# Minibinder mutations against a Thermoprotei HEPN domain-containing protein

This site on a HEPN domain-containing protein from Thermoprotei mixes oily helical surfaces with polar loops and positively charged arginines. A binder has to cover the nonpolar patches while replacing the water it strips from the polar groups. All structures and binding effects below were computed rather than measured, and may be mistaken.

Target sequence: MSSMSLIEVMQQRSRKFYEYALRALERGDYDMVMFMCEQAAQLRLKALLLRMLGFTPRSHQLRELLGTLLKTIERFGKPELAREVQNFVDEYREDLRALEEAYTGSRYLAGVYEEDASEAVRVVENLFKLIEVIENNVFS

Starting 83-residue minibinder: MSAKEKLLKILNLSEEEYADLEGLDKVTVTLDGEKVEAQVISINEVEDPLMAMLVYGASPDEEEVIEIILRINGELRILRVAG

Computed backbone of the complex, before any changes:
């Protein structure tokens, strides 16, 4: 399997988890929305980093992955894109923490309400848009 | 046996060697009874039973999964170990 084939697999899995999150939201399975959004975000970030670096970072923490992305974009000479990544992290800091907690799963998330799950979906959608902007700028 | 202990045994790696692996590092591992040079592409450690089940299809009795992706002779090799 080539690295490009692995990137495509990760992108496809990320989209599937996002689609599953939408279905879970419709069903009121809000803890499942959090788990699925986390996976959609993590896989999409790792796919981009695999494309930019040739490997995926070992961390599964979304904010650590975003920090690595920011540093990588700076090395590509794109400070305005790095600023956009920083702005995304600053805006969604609490939501990213909540998603990271869902991934570690030290316990089931208690008290996940519709607004938490809806916000997680919006965070993933905005992350996907940010990543598309980065890809178009870096690889075009 | 934990997923990490199983993986280390399969690859014939020490805990110190594994802990120090970074992306694109080259490491000598044993696969199918033969020592080979592998390049690290991805290490994903899922230590939660629910996430192990959701991400990798682990059984309910499995508490964790480790997936490691290595480049060996220009080809990617994916290993998944559950514990």
């Amino acid at each position: 399997m080539s690295s490009m084939s692995l990137i495509e697999v990760m992108q496809q899995r990320s989209r599937k988890f996002y689609e599953y999150a939408l279905r879970a939201l419709e069903r009121g399975d809000y803890d499942m929305v959090m788990f699925m959004c986390e996976q959609a975000a993590q896989l999409r970030l790792k796919a981009l980093l695999l494309r930019m670096l040739g490997f995926t970072p070992r961390s599964h923490q979304l904010r650590e992955l975003l920090g690595t992305l920011l540093k990588t974009i700076e090395r590509f000479g794109k400070p305005e894109l790095a600023r956009e990544v920083q702005n995304f992290v600053d805006e969604y800091r609490e939501d990213l923490r909540a998603l990271e907690e869902a991934y570690t799963g030290s316990r089931y998330l208690a008290g996940v309400y519709e607004e938490d799950a809806s916000e997680a979906v919006r965070v993933v959608e905005n992350l996907f848009k940010l990543i598309e902007v980065i890809e178009n700028n870096v690889f075009s | 046996m934990s997923a990490k202990e199983k993986l280390l045994k399969i690859l014939n790696l020490s805990e110190e060697e594994y802990a120090d692996l970074e992306g694109l590092d080259k490491v000598t591992v044993t696969l199918d009874g033969e020592k080979v040079e592998a390049q690290v592409i991805s290490i994903n450690e899922v230590e939660d039973p629910l996430m192990a089940m959701l991400v990798y299809g682990a059984s309910p009795d499995e508490e964790e999964v480790i997936e490691i992706i290595l480049r060996i002779n220009g080809e990617l090799r994916i290993l998944r170990v559950a514990g």

A script chose the mutations, all in the binder. Each variant was built on and compared with the current lead, initially the starting design.

## Ile41Tyr and Asn44His

Ile41Tyr with Asn44His was predicted to destabilize the complex greatly. In binder strand 2, Ile41 had hydrogen-bonded backbone to backbone with target Thr56, while Asn44 only grazed the target. The variant could not be placed reliably. A bulky tyrosine may have disturbed the backbone pairing, but neither mutation was tested alone.

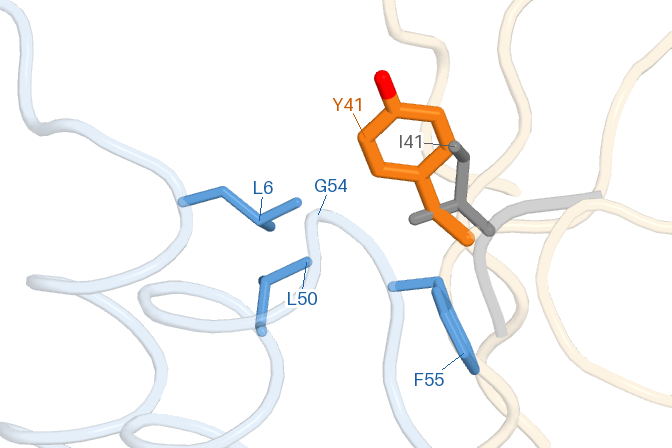
Ile41Tyr near target Leu6, Leu50, Gly54 and Phe55, with the old side chain gray, the new one orange and target residues blue. Throughout, dashed lines are the polar contacts of just the one model drawn; only those that persist from model to model count as bonds in the text.

## Lys26Thr and Val55Met

With Lys26Thr and Val55Met, predicted binding came out about equal to the current lead's. Position 26, in strand 1, made no lasting target contact with either residue. In helix 3, Val55 had rested on target Gln39, whereas the longer methionine reached target Phe17 and Leu43. Despite these more nonpolar partners, the pair brought no net gain and was dropped.

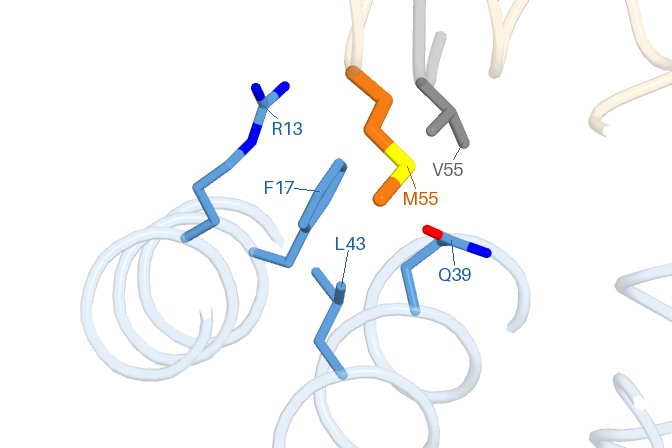
Val55Met with target Arg13, Phe17, Gln39 and Leu43.

## Glu45Lys and Val46Ala

Glu45Lys plus Val46Ala probably impaired binding severely, according to the prediction. Glu45 in strand 2 had formed a salt bridge with target Arg58, and Val46 had only brushed target Tyr103. No dependable pose emerged. Putting a positive charge beside the arginine is the likelier cause, although the alanine may have contributed.

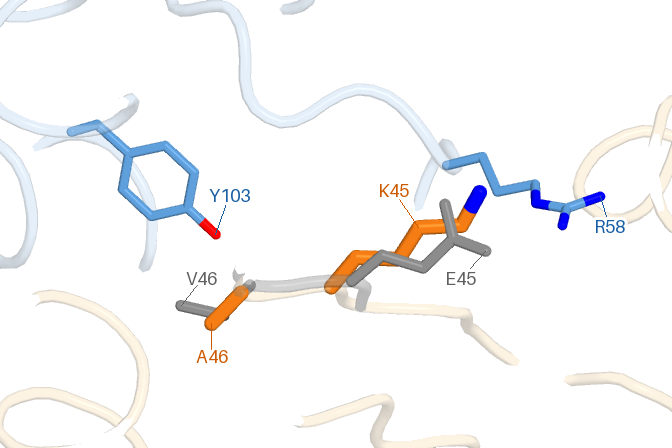
Glu45Lys and Val46Ala, overlaid on the earlier design's pose, with target Arg58 and Tyr103.

## Leu76Met

The computed outcome of Leu76Met was a far less stable complex. Leu76 in strand 4 had nestled against target Met1, Ser3 and Leu6, and the variant had no trustworthy placement. Methionine is also hydrophobic, so the branched, less flexible shape of leucine may be what suited the target's N-terminus.

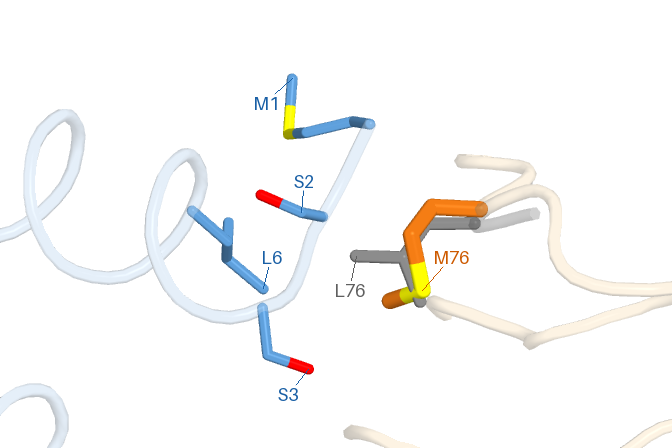
Leu76Met, overlaid on the earlier design's pose, with target Met1, Ser2, Ser3 and Leu6.

## Tyr18Glu

With Tyr18Glu, predicted binding came out much weaker. Tyr18 in helix 2 had used its backbone to hydrogen-bond with target Arg58. Glutamate keeps that backbone and offers a complementary charge, yet the model found no convincing pose. The contacts do not explain this; perhaps the ring helped hold this part of the binder in place.

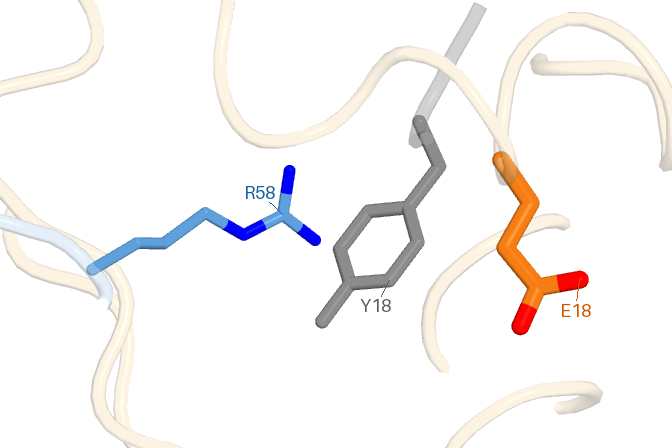
Tyr18Glu, overlaid on the earlier design's pose, with target Arg58.

## Ile43Phe and Leu54Glu

Ile43Phe with Leu54Glu probably did major harm to modelled binding. Ile43 in strand 2 had lain against target Arg58, and Leu54 in helix 3 against target Met32. The variant's position was left uncertain. Burying a carboxylate against methionine is costly, and the larger ring could have crowded the arginine, so either change might be responsible.

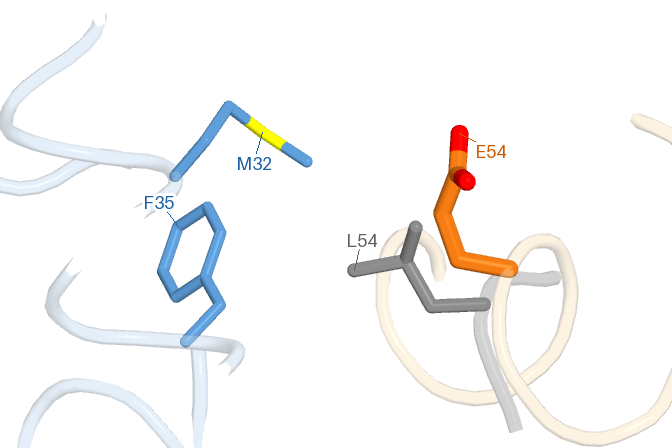
Leu54Glu, overlaid on the earlier design's pose, with target Met32 and Phe35.

## Val55Met and Ile69Val

Val55Met with Ile69Val was predicted to stabilize the complex, and the variant became the current lead. Met55 traded the valine's contact with target Gln39 for target Arg13, Phe17 and Leu43. Val69 in strand 3 still touched target Leu6, as isoleucine had. Binder Asp48 gained a salt bridge to target Arg107, binder Leu50 left target Phe35 and met that same arginine, and binder Met51 reached target Phe17.

Val55Met had brought no gain alongside Lys26Thr, so the smaller residue at 69 may have let the interface settle differently. Neither mutation was isolated.

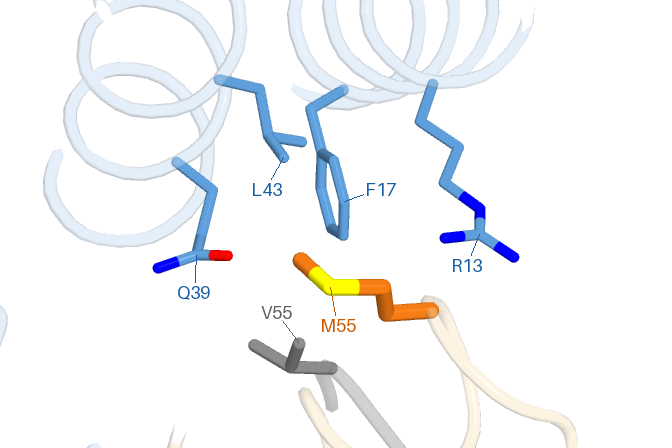
Val55Met with target Arg13, Phe17, Gln39 and Leu43.

## Val69Tyr and Arg80Gly

With Val69Tyr and Arg80Gly, predicted binding came out far weaker. Val69 had sat against target Leu6, and Arg80 in strand 4 close to the like charge of target Arg13. No reliable complex was obtained. Any relief from that repulsion may have been outweighed by an oversized tyrosine, or by glycine loosening the strand.

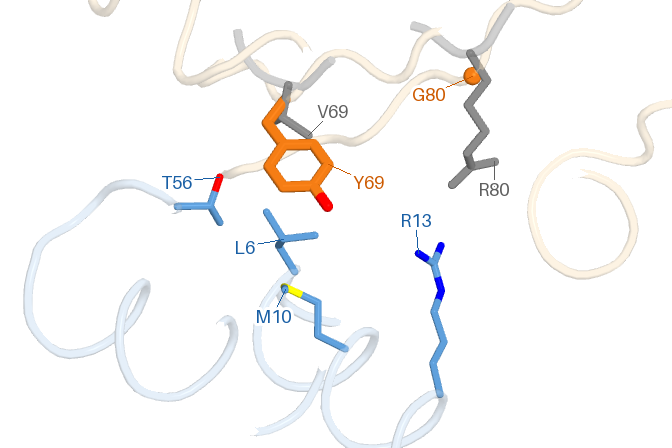
Val69Tyr and Arg80Gly with target Leu6, Met10, Arg13 and Thr56.

## Gly23Trp

By prediction, Gly23Trp probably impaired binding greatly. Gly23, in a binder loop, had only skimmed target Phe55. Tryptophan might have offered an aromatic partner, but the variant lacked a credible pose. The loop may need a backbone shape that glycine allows, or may have no room for the ring.

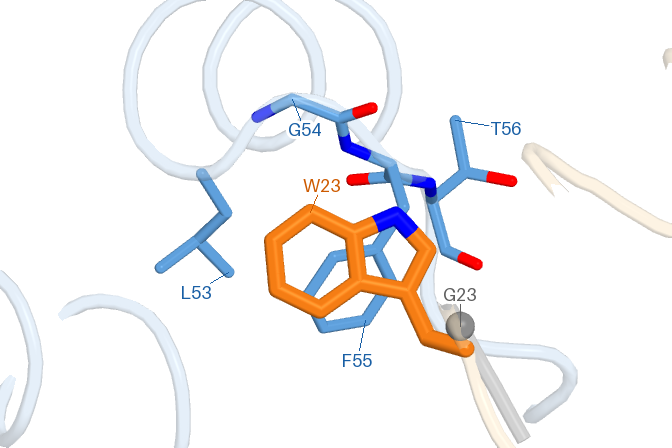
Gly23Trp, overlaid on the earlier design's pose, with target Leu53, Gly54, Phe55 and Thr56.

## Ile41Ala and Tyr56Lys

The computed outcome of Ile41Ala with Tyr56Lys was a strongly destabilized complex. Ile41 had paired with the backbone of target Thr56, and binder Tyr56 in helix 3 had leaned on target Arg13. The binder could no longer be positioned with confidence. Alanine favors strands less than isoleucine does, and lysine brings a like charge toward the arginine; either could have mattered.

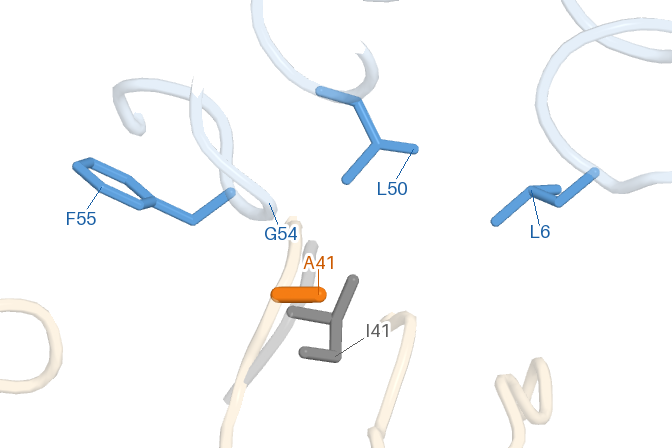
Ile41Ala with target Leu6, Leu50, Gly54 and Phe55.

## Leu24Gly

With Leu24Gly, predicted binding came out far stronger, making this variant the current lead. Leu24 in strand 1 had pressed against target Phe55, which glycine hardly reached. Binder Glu22 now lay against target Pro57 and hydrogen-bonded to the backbone of target Arg58, while binder Tyr18 gained packing on that arginine. Binder Ser42 lost its hydrogen bond to target Thr56. Removing the side chain plausibly let the neighboring binder loop fit the target loop more closely, more than repaying the lost hydrophobic contact.

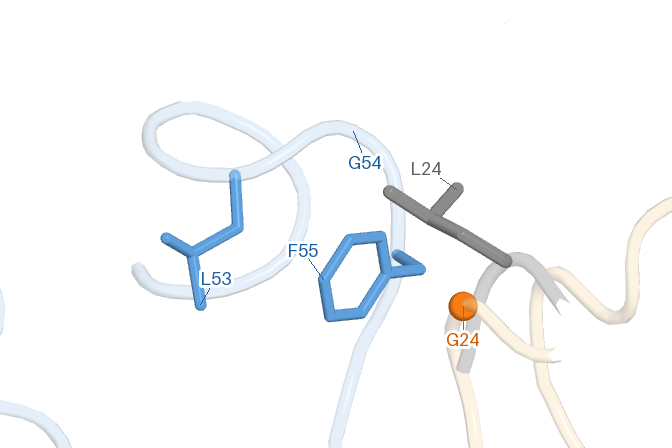
Leu24Gly with target Leu53, Gly54 and Phe55.

## Glu45Asp and Arg71Pro

Glu45Asp plus Arg71Pro probably weakened modelled binding severely. Asp45 kept the salt bridge to target Arg58, and binder Tyr18 gained a hydrogen bond there. Pro71 in strand 3, however, lost the arginine's hydrogen bond to target Ser3. In helix 3, binder Leu50 left target Met32, and binder Leu54 left target Phe17 and Met36. The shorter acid or a proline-distorted strand may have shifted the binder.

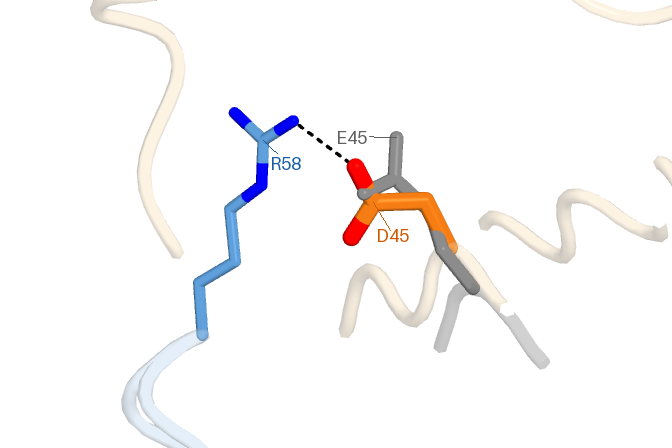
Glu45Asp with target Arg58.

## Val69Leu

Val69Leu was predicted to destabilize the complex greatly. Leucine still touched target Leu6, and binder Tyr18 gained a hydrogen bond to target Arg58, but binder Met55 and Tyr56 both parted from target Arg13. Together with the isoleucine, valine and tyrosine variants, this suggests a tight space best filled by a small residue branched at its beta carbon.

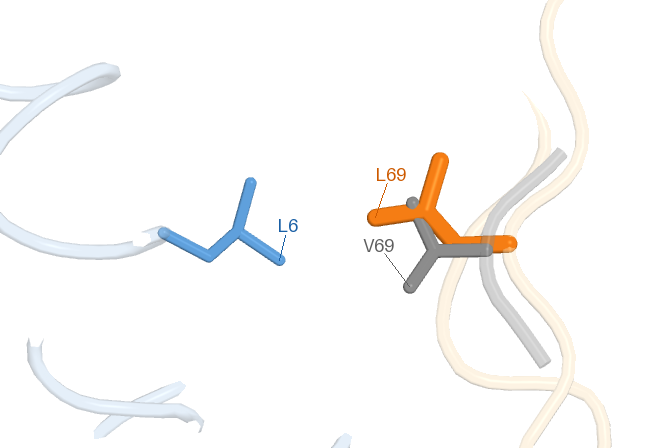
Val69Leu with target Leu6.

## Ile41Thr

With Ile41Thr, predicted binding came out about equal, and the current lead was retained. Threonine preserved the backbone pairing with target Thr56. Binder Arg71 and Leu76 gained hydrogen bonds to the backbones of target Gly54 and Met1, respectively, without net benefit. Threonine shares isoleucine's strand-favoring beta branch, which the tyrosine and alanine tried in paired mutations lack, so shape may matter more here than hydrophobicity.

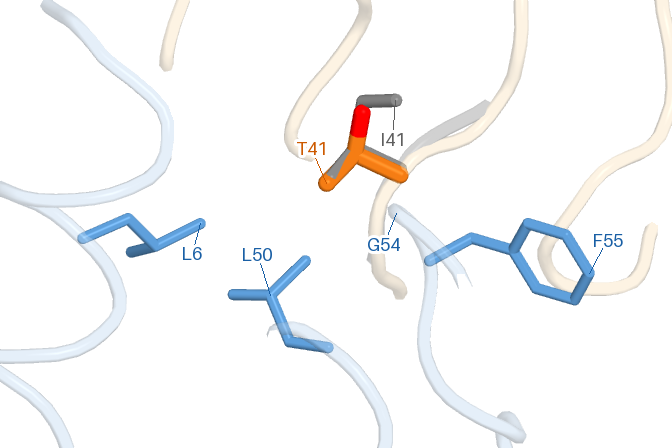
Ile41Thr with target Leu6, Leu50, Gly54 and Phe55.

## Leu54Val

In the prediction, Leu54Val probably impaired binding greatly. In the current lead, Leu54 spanned target Phe17, Tyr20 and Met36. Valine kept the aromatic partners but fell short of the methionine. Its shorter reach and poorer fit to a helix could both explain the loss. With the earlier glutamate variant, this points to a need for both length and nonpolar character.

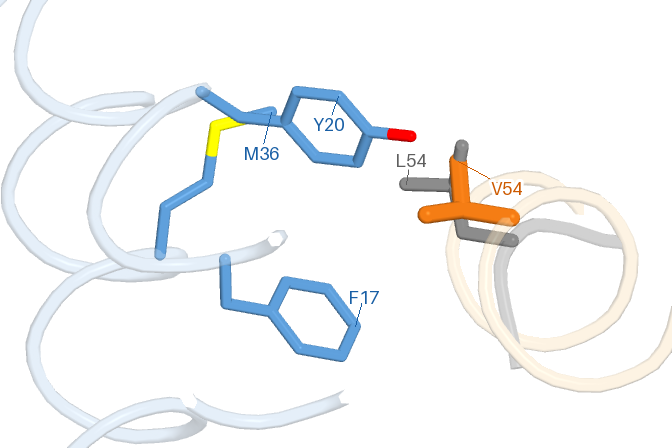
Leu54Val with target Phe17, Tyr20 and Met36.

## Met51Ser and Arg71Pro

The computed outcome of Met51Ser with Arg71Pro was a less stable complex. Met51 in helix 3 had covered target Phe17, Phe35 and Gln39, while the small, polar serine reached only Phe35. Pro71 again lost the bond to target Ser3, although binder Leu76 gained backbone pairing with target Met1. Reduced burial is a plausible cause, but the proline's share could not be separated.

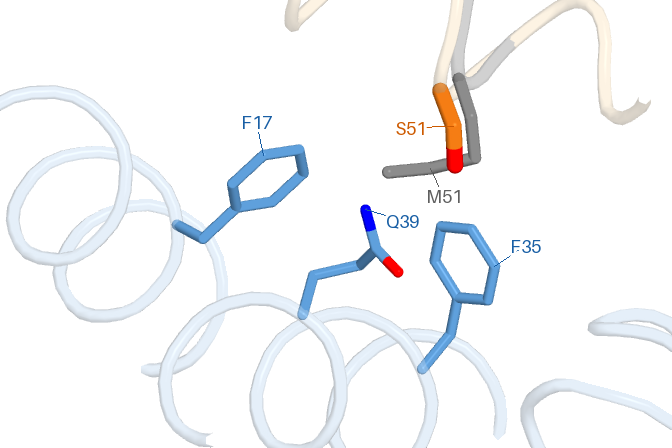
Met51Ser with target Phe17, Phe35 and Gln39.

## The resulting design

The best design carried Leu24Gly, Val55Met and Ile69Val. It was predicted to bind far better than the starting design, with a confidently modelled interface.

Final sequence: MSAKEKLLKILNLSEEEYADLEGGDKVTVTLDGEKVEAQVISINEVEDPLMAMLMYGASPDEEEVIEIVLRINGELRILRVAG

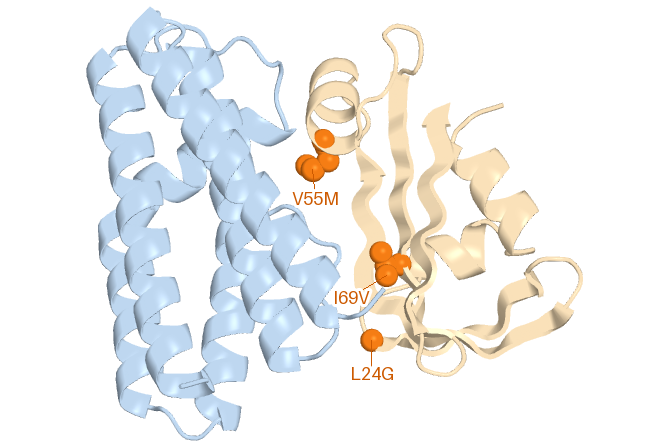
The whole final complex, with the target pale blue, the binder pale orange and side chains that differ from the start as orange spheres.

## What the target wants from a binder

The predictions favor long nonpolar side chains on binder helix 3: Met51, Leu54 and Met55 surrounded target Phe17 and extended to Tyr20, Phe35, Met36 and Leu43. Near target Leu6, they favor close shape matching, with binder Val69 and Leu76. Even leucine at 69 or methionine at 76 was costly.

Along the target loop from Thr56 to Arg58, they favor backbone pairing through isoleucine or threonine at binder position 41, and glycines at 23 and 24. Target Arg58 was held by binder Tyr18, Leu21, Glu22, Ile43 and the acidic Glu45, while binder Asp48 paired with target Arg107.

The predictions argue against bulk at binder positions 23 and 69, shortening Leu54, and replacing Tyr18 with glutamate. Less certainly, since these came in pairs, they disfavor lysines facing target arginines, polar or charged residues at binder positions 51 and 54, and proline in place of binder Arg71.